Target: methylated-DNA-[protein]-cysteine S-methyltransferase DNA binding domain-containing protein, from Bacteria.

Target sequence (possibly one domain of the protein): MHFIDPQDRSQPFHQRVFAAVCQVPAGYVATYGDIGSVLGSPRLARQIGWALSSLAPELHPEHQTIPWHRIINAQGAISYRGDLERAEKQLQRLEAEGVLFDEHGFCDLRRHRWSFVDQIDQVPIKQPDR

Starting nanobody, numbered sequentially rather than by an antibody scheme: QVQLQESGGGSVQPGGSLTLSCAASGYTISDYANGWFRQAPGKENEGVAAIFKSRGITTYADSVKGRFTISRDNAKDTVYLRMNSLKPEDTAIYYCASVNADDDDDDYEEYWGQGTQVTVSS

This is the structural model for those sequences.
Amino acid sequence: MHFIDPQDRSQPFHQRVFAAVCQVPAGYVATYGDIGSVLGSPRLARQIGWALSSLAPELHPEHQTIPWHRIINAQGAISYRGDLERAEKQLQRLEAEGVLFDEHGFCDLRRHRWSFVDQIDQVPIKQPDR
Amino acid sequence: QVQLQESGGGSVQPGGSLTLSCAASGYTISDYANGWFRQAPGKENEGVAAIFKSRGITTYADSVKGRFTISRDNAKDTVYLRMNSLKPEDTAIYYCASVNADDDDDDYEEYWGQGTQVTVSS
């Protein structure tokens, strides 16, 4: 399978989102706006949220490896849209990766925010399951 | 028998305040993540606030951030939603729920209350 370049507009939008999200390593987070910027505009934040909400590992097993839990809102908090199970699992996964939240539900973005600027402009040669 | 019962709903003018309660019986509420949800007429169910299992960390929907506060009293097995600066768009039936989700555990339990009406109108 080919690597998806998040900036390649000929690719399906959701797959571009997933490819960008997969760049965020354990112990780090990115905002929805950060992913939007990788795809071309931080104004895509809402569409990024919709794409991540569409993950369906029961129908698409390849979705199980996409680290959706590493994407949080611009305040440094988990976005809560009514899926309590998903939000609880997101918190558990992030804390297991060393991302700490304070008692008010915010993580320190200065410490944990992934910097896509420091990456080579090319899409990495990596297995899709990374 | 397991039950989750909301109370504290009512009518209030814009800018007013209400506190909702959600009392659990038949289980220990601190073993669960707890959340408030709302459903306005003709709209889908919307998450409002959650308090997580671990350490009582909280999170909020953007639409209520800064106005609503979720809290939990483990001794009373009760979750609260303090709502300040209420707006007409906060009008909805409010539900509480508890889930015992664990990322590495396949056991899943989910309990819901019956709902309480909150009406914000001039």

All structures and binding outcomes here are computed, and none is measured.

## Trial 1

The edit is A50L/A101S/D103Y. Binder Ala50 rests against target Tyr80, and Ala101 against target Glu85. Both Ala101 and Asp103, in CDR3, make backbone hydrogen bonds with target Gln92, and Asp103 forms a salt bridge with target Arg93.

The predicted result is a large loss of binding relative to the parent sequence, here the starting design. The variant has no reliable pose. Losing the salt bridge may contribute, as may crowding at the two small alanine sites.

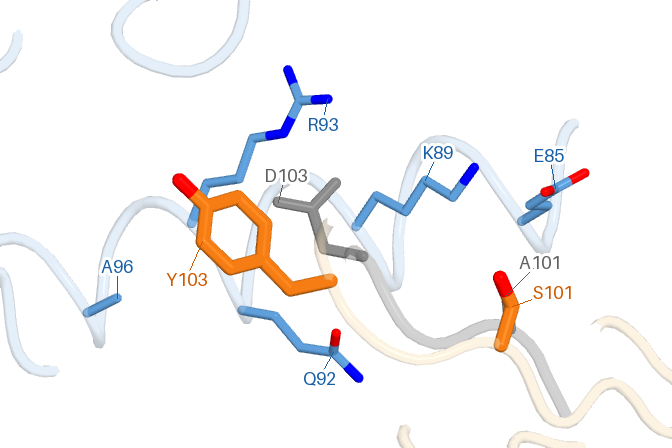
A101S and D103Y near target Glu85, Gln92 and Arg93, with old side chains gray, new ones orange and target residues blue. Only one of the repeated predictions is pictured each time, with dashes for its possible hydrogen bonds; only those that persist from model to model count as bonds in the text.

## Trial 2

K53P/D103N replaces binder Lys53, which lies against target Glu88 and makes a backbone hydrogen bond to it, and Asp103, the partner of target Arg93.

This binder is a much weaker predicted hit than the parent sequence, and its placement is uncertain. Proline lacks a backbone NH and asparagine lacks a charge, so two polar links may be lost together.

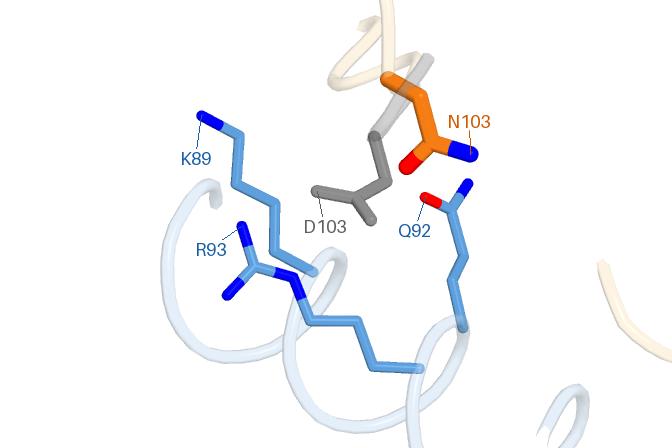
D103N beside target Lys89, Gln92 and Arg93.

## Trial 3

G35D/F52P/D102W alters binder Phe52, which sits on target Ala87, Glu88 and Leu91. Binder Gly35 only grazes target Tyr80 and Leu84, as Asp102 does target Lys89 and Gln92.

The variant is predicted to bind far worse, with no dependable pose. Proline removes an aromatic surface and may distort CDR2, though the other changes could also matter.

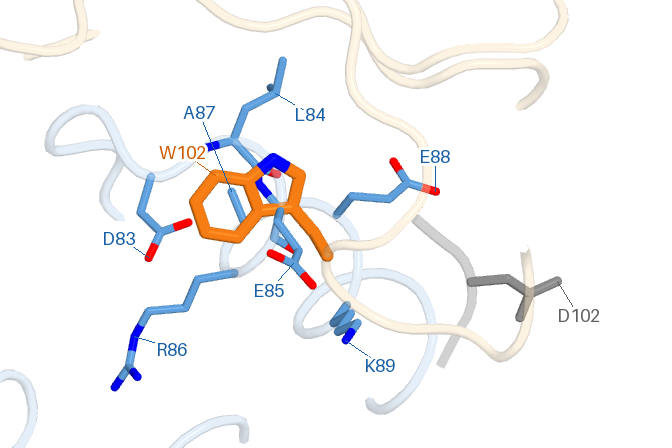
D102W, laid onto the parent's pose, near target Leu84, Glu85, Glu88 and Lys89.

## Trial 4

F52L/K53R/A97R changes binder Phe52 and Lys53, both against target Glu88, and Ala97, which has only slight contact with target Leu84.

Edited this way, the binder is expected to bind less strongly. Its contacts are unresolved. Leucine may cover the target helix less fully than phenylalanine, or arginine may be too large for position 97.

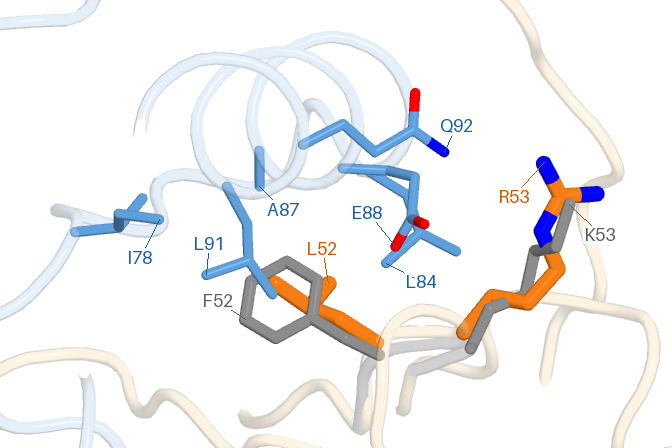
F52L and K53R near target Ala87, Glu88 and Leu91.

## Trial 5

F52L/S54E/Y108L replaces the binder's Phe52 ring by target Leu91, Ser54 at the fringe of target Glu95, and Tyr108, which leans on target Glu85.

With these in place, modelled binding is weaker than for the parent sequence. No clear pose emerges. Two aromatic contacts are given up, and the new glutamate may repel target Glu95.

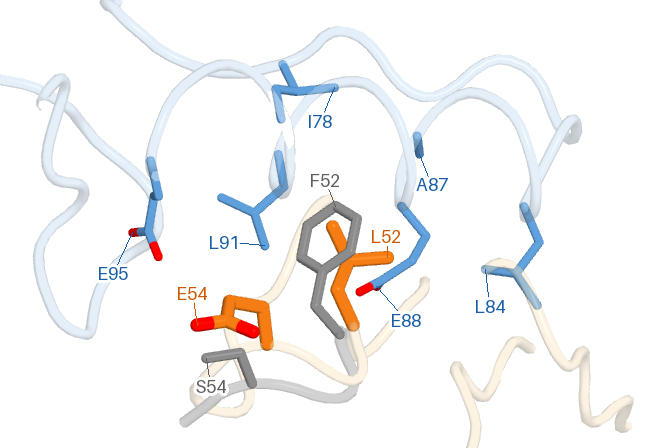
F52L and S54E near target Glu88, Leu91 and Glu95.

## Trial 6

G35K/K53H/T59L alters binder Gly35 near target Leu84, Lys53 on target Glu88, and Thr59, which hydrogen-bonds to the backbone of target Ile78 and touches Tyr80.

The computed result is a large loss against the parent sequence, without a trustworthy pose. Leucine cannot supply threonine's hydroxyl, and lysine may not fit where glycine sits.

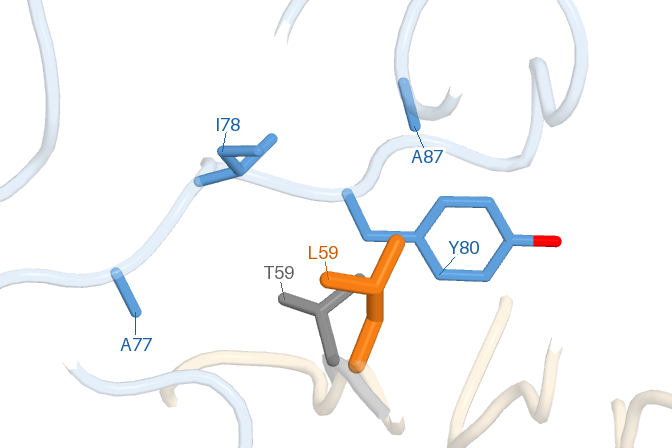
T59L beside target Ala77, Ile78 and Tyr80.

## Trial 7

S54K/V99H changes binder Ser54, just within reach of target Glu95, and Val99, which contacts target Leu84.

This binder is a weaker predicted hit than the parent sequence, and it cannot be placed reliably. Lysine should suit a nearby glutamate, so the likelier problem is a larger, polar histidine facing leucine, although neither change is tested alone.

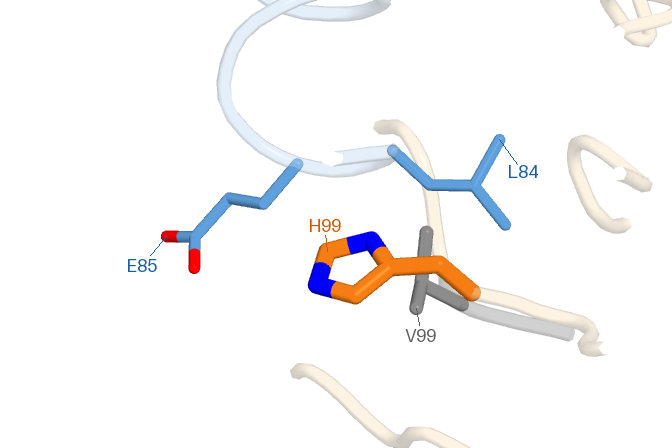
V99H beside target Leu84 and Glu85.

## Trial 8

F52R/T59S/D103E edits three binder contacts: Phe52 with target Ala87, Glu88 and Leu91, Thr59 with target Ile78 and Tyr80, and Asp103 with target Gln92 and Arg93.

The variant is predicted to bind far worse, and its pose is uncertain. Arginine may be a poor match for the nonpolar alanine and leucine. The other two changes keep their functional groups but alter shape or reach.

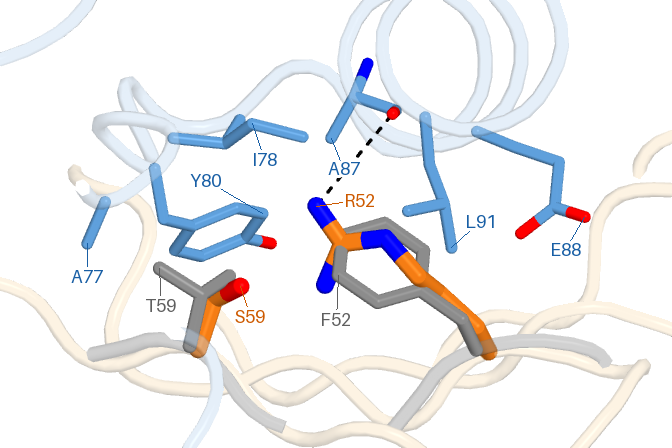
F52R and T59S near target Ile78, Tyr80, Ala87 and Leu91.

## Trial 9

T58Y/D103T replaces binder Thr58, which skims target Glu103, His104 and Gly105, and binder Asp103, paired with target Arg93.

So edited, the binder is expected to bind less strongly. No firm contacts can be read, but threonine's inability to keep the salt bridge is a plausible cause.

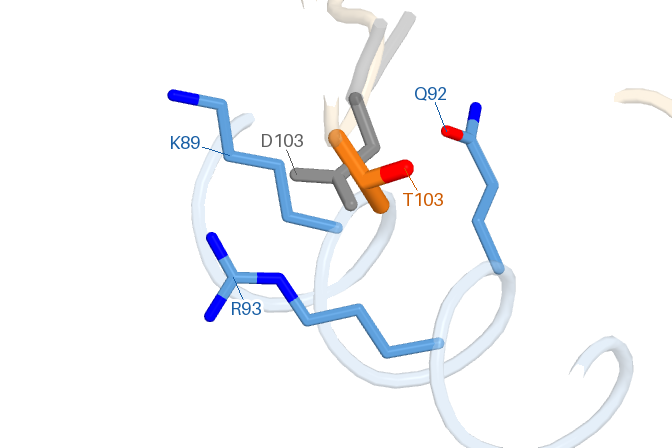
D103T beside target Lys89, Gln92 and Arg93.

## Trial 10

F52Y/D102T/Y108W changes binder Phe52 on target Ala87, Glu88 and Leu91, Asp102 at the edge of target Lys89 and Gln92, and Tyr108 on target Glu85.

With these in place, predicted binding is weaker than for the parent sequence. Each new residue keeps its predecessor's partners, so the contacts do not explain the loss.

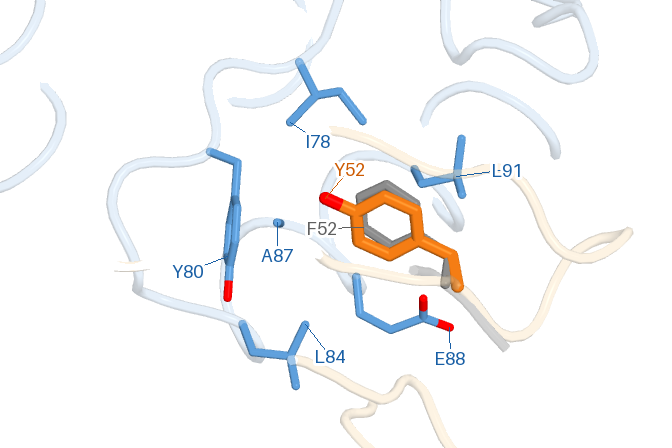
F52Y against target Ala87, Glu88 and Leu91.

## Trial 11

G35Y/R55V/D103S alters binder Gly35 near target Tyr80, Asp103 opposite target Arg93, and Arg55, which forms a salt bridge with target Glu95 and a hydrogen bond to the target Phe101 backbone.

The modelled result is a large loss relative to the parent sequence, with no settled pose. Removing two salt bridges is probably costly, and tyrosine may crowd position 35.

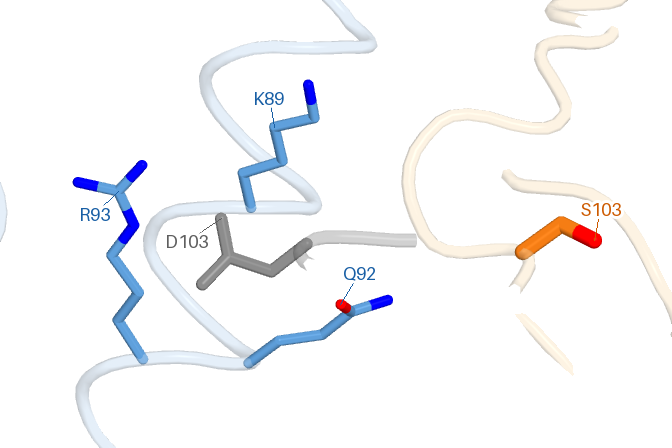
D103S, laid onto the parent's pose, near target Lys89, Gln92 and Arg93.

## Trial 12

A97F/A101H/Y108K edits CDR3, where Ala97 brushes target Leu84, and Ala101 and Tyr108 both touch target Glu85.

This binder is a much weaker predicted hit than the parent sequence. Its placement is unresolved. Rings at two alanine sites may cost more than any attraction between the new lysine and target Glu85 repays.

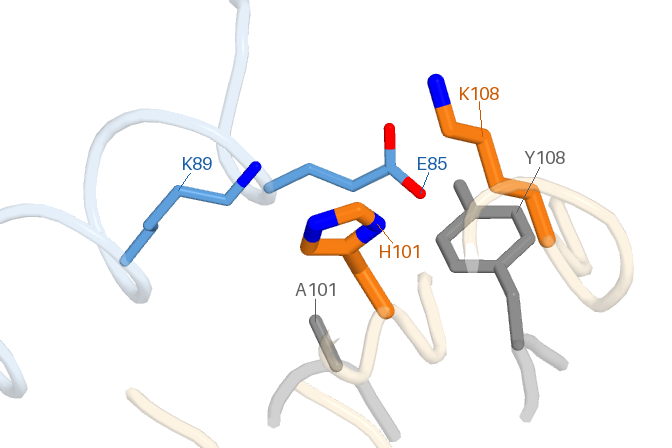
A101H and Y108K near target Glu85 and Lys89.

## Trial 13

K53R/Y108N replaces binder Lys53, which meets target Glu88 through packing and a backbone hydrogen bond, and Tyr108, resting on target Glu85.

The variant is predicted to bind better, and it becomes the parent sequence. Arg53 keeps the old contacts and adds a salt bridge with Glu88, while Asn108 stays against Glu85 and adds a hydrogen bond. In the framework, Trp36 gains a backbone hydrogen bond to target Tyr80, and Phe37 loses its packing with target Tyr80 and Gly82.

Better pairing with two glutamates likely explains the gain, though neither change is isolated. K53R also appears in trial 4, which suggests that its companions cause that loss.

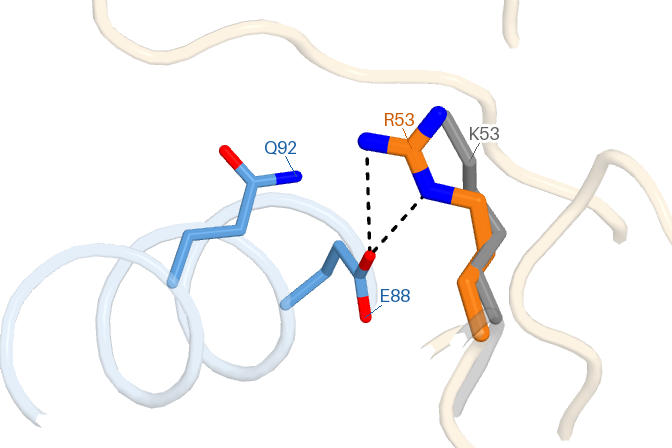
K53R beside target Glu88 and Gln92.

## Trial 14

R55K/T59I changes binder Arg55, linked to target Glu95 and Phe101, and Thr59, hydrogen-bonded to target Ile78 and touching Tyr80.

With this edit, the binder is expected to bind far less strongly. Lys55 holds no stable contact, and Ile59 keeps the Tyr80 packing without the hydrogen bond. Binder Trp36 and Gly47 lose their backbone bonds to target Tyr80 and Arg81. New contacts from binder Phe37 to target Gly82 and binder Thr58 to target Glu103 apparently do not compensate. Position 55 may need arginine's reach and multiple donors as well as its charge.

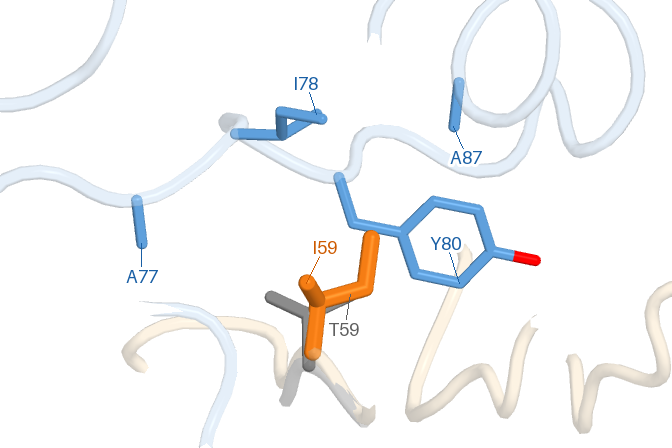
T59I beside target Ala77, Ile78 and Tyr80.

## Trial 15

The edit is A33S/S54R/E110N. Binder Ala33 touches target Leu84 and Glu88, Ser54 now hydrogen-bonds to target Glu95, and binder Glu110 lies close to target Glu85.

With these in place, predicted binding is stronger than for the parent sequence, and all three are carried forward. Ser33 trades its packing for a hydrogen bond to Glu88. Arg54 lies along target Leu91 and Glu95, forming a salt bridge with the latter, and Asn110 hydrogen-bonds to Glu85. Backbone bonds also appear from binder Thr58 to target Glu103 and binder Ala101 to target Glu88. Together the changes probably suit the acidic helix by relieving repulsion and adding donors.

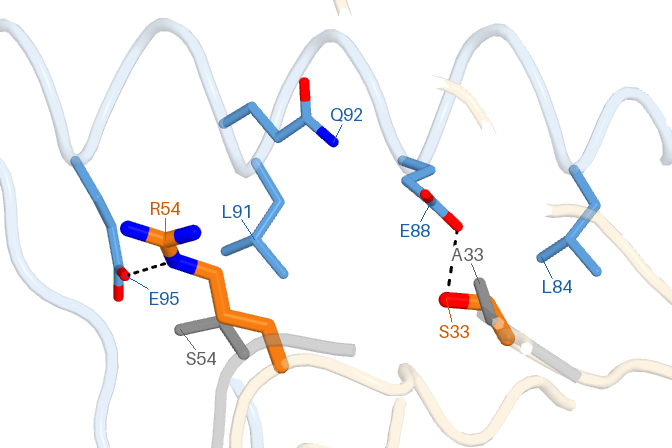
S54R and A33S near target Leu84, Glu88, Leu91 and Glu95.

## Trial 16

R53S/T59F replaces binder Arg53, salt-bridged to target Glu88, and Thr59, now only loosely touching target Ala77, Ile78 and Tyr80.

The computed result is a large loss against the parent sequence, with no credible pose. Serine cannot keep the salt bridge, and phenylalanine may be too bulky beside the target loop.

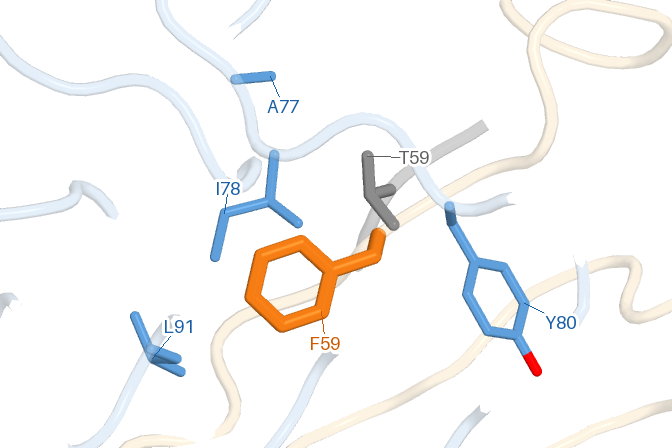
T59F near target Ala77, Ile78 and Tyr80.

## Trial 17

R55K/A101R alters binder Arg55, which bridges target Glu95 and Phe101, and Ala101, tucked against target Glu85 and Lys89 with backbone bonds to Glu88 and Gln92.

This binder is a much weaker predicted hit than the parent sequence, and its pose is unclear. Lysine may again fail to replace Arg55, while Arg101 may crowd the helix or repel target Lys89.

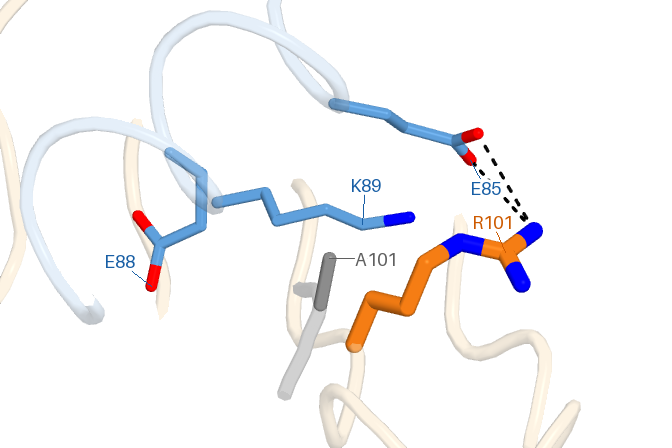
A101R near target Glu85, Glu88 and Lys89.

## Trial 18

The edit is N34H/I57V/T59A. Binder Ile57 sits against target Leu91 and Phe101. Binder Asn34 has marginal contact with target Leu84, as does Thr59 with target Ala77, Ile78 and Tyr80.

The variant is predicted to bind far worse than the parent sequence. His34 and Val57 keep the old partners, and Ala59 grazes only Tyr80. Binder Trp36 and Gly47 lose their backbone bonds, Arg54 shifts its packing from target Glu95 to Gln92, and Phe37 regains target Gly82. The local contacts explain little, so the cost may lie in the lost framework bonds.

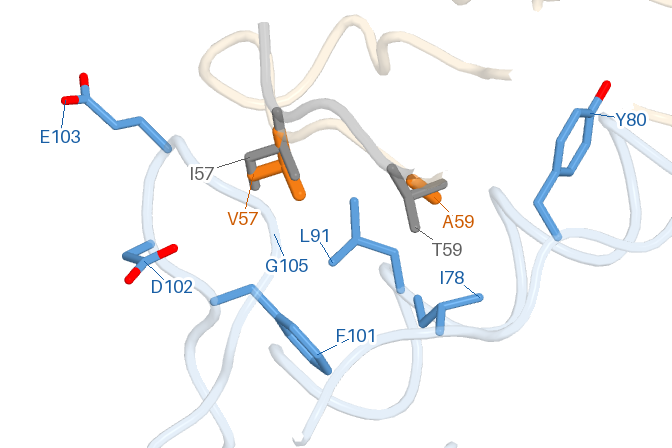
I57V and T59A near target Ile78, Tyr80, Leu91 and Phe101.

## Final design

The best design comes from trial 15 and carries A33S/K53R/S54R/Y108N/E110N. It is predicted to bind far better than the start, with moderate confidence in the modelled interface.

Final sequence: QVQLQESGGGSVQPGGSLTLSCAASGYTISDYSNGWFRQAPGKENEGVAAIFRRRGITTYADSVKGRFTISRDNAKDTVYLRMNSLKPEDTAIYYCASVNADDDDDDNENYWGQGTQVTVSS

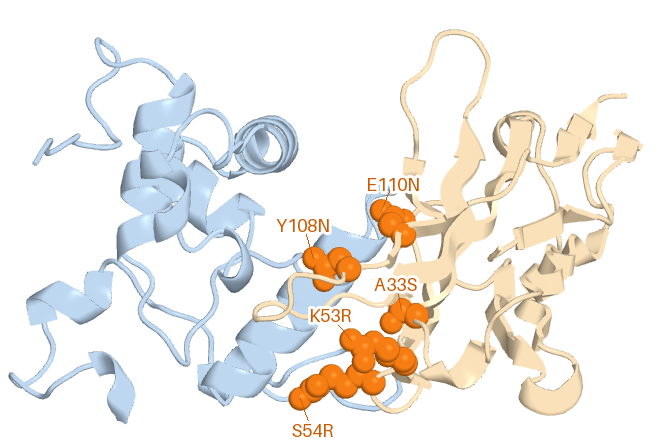
The final complex, with the target pale blue, the binder pale orange and side chains that differ from the start as orange spheres.

The predictions favor a binder that complements the target's acidic helix. That means arginine at 53 for target Glu88, arginines at 54 and 55 for target Glu95, and neutral hydrogen-bonding groups: Ser33 for Glu88, and Asn108 and Asn110 for target Glu85. Binder Asp103 supplies a negative charge for target Arg93.

They also favor keeping the nonpolar contacts: binder Phe52 and Ile57 around target Leu91, Val99 on target Leu84, and small alanines at 50 and 101. Binder Thr59 is best retained, along with the framework's backbone bonds to target Tyr80 and Arg81.

The changes to avoid are bulk at binder positions 35, 97 and 101, acidic side chains facing the target's glutamates, and replacement of Phe52, Arg55, Thr59 or Asp103, even by close relatives. Every trial combines changes, so each of these single-position preferences remains an inference.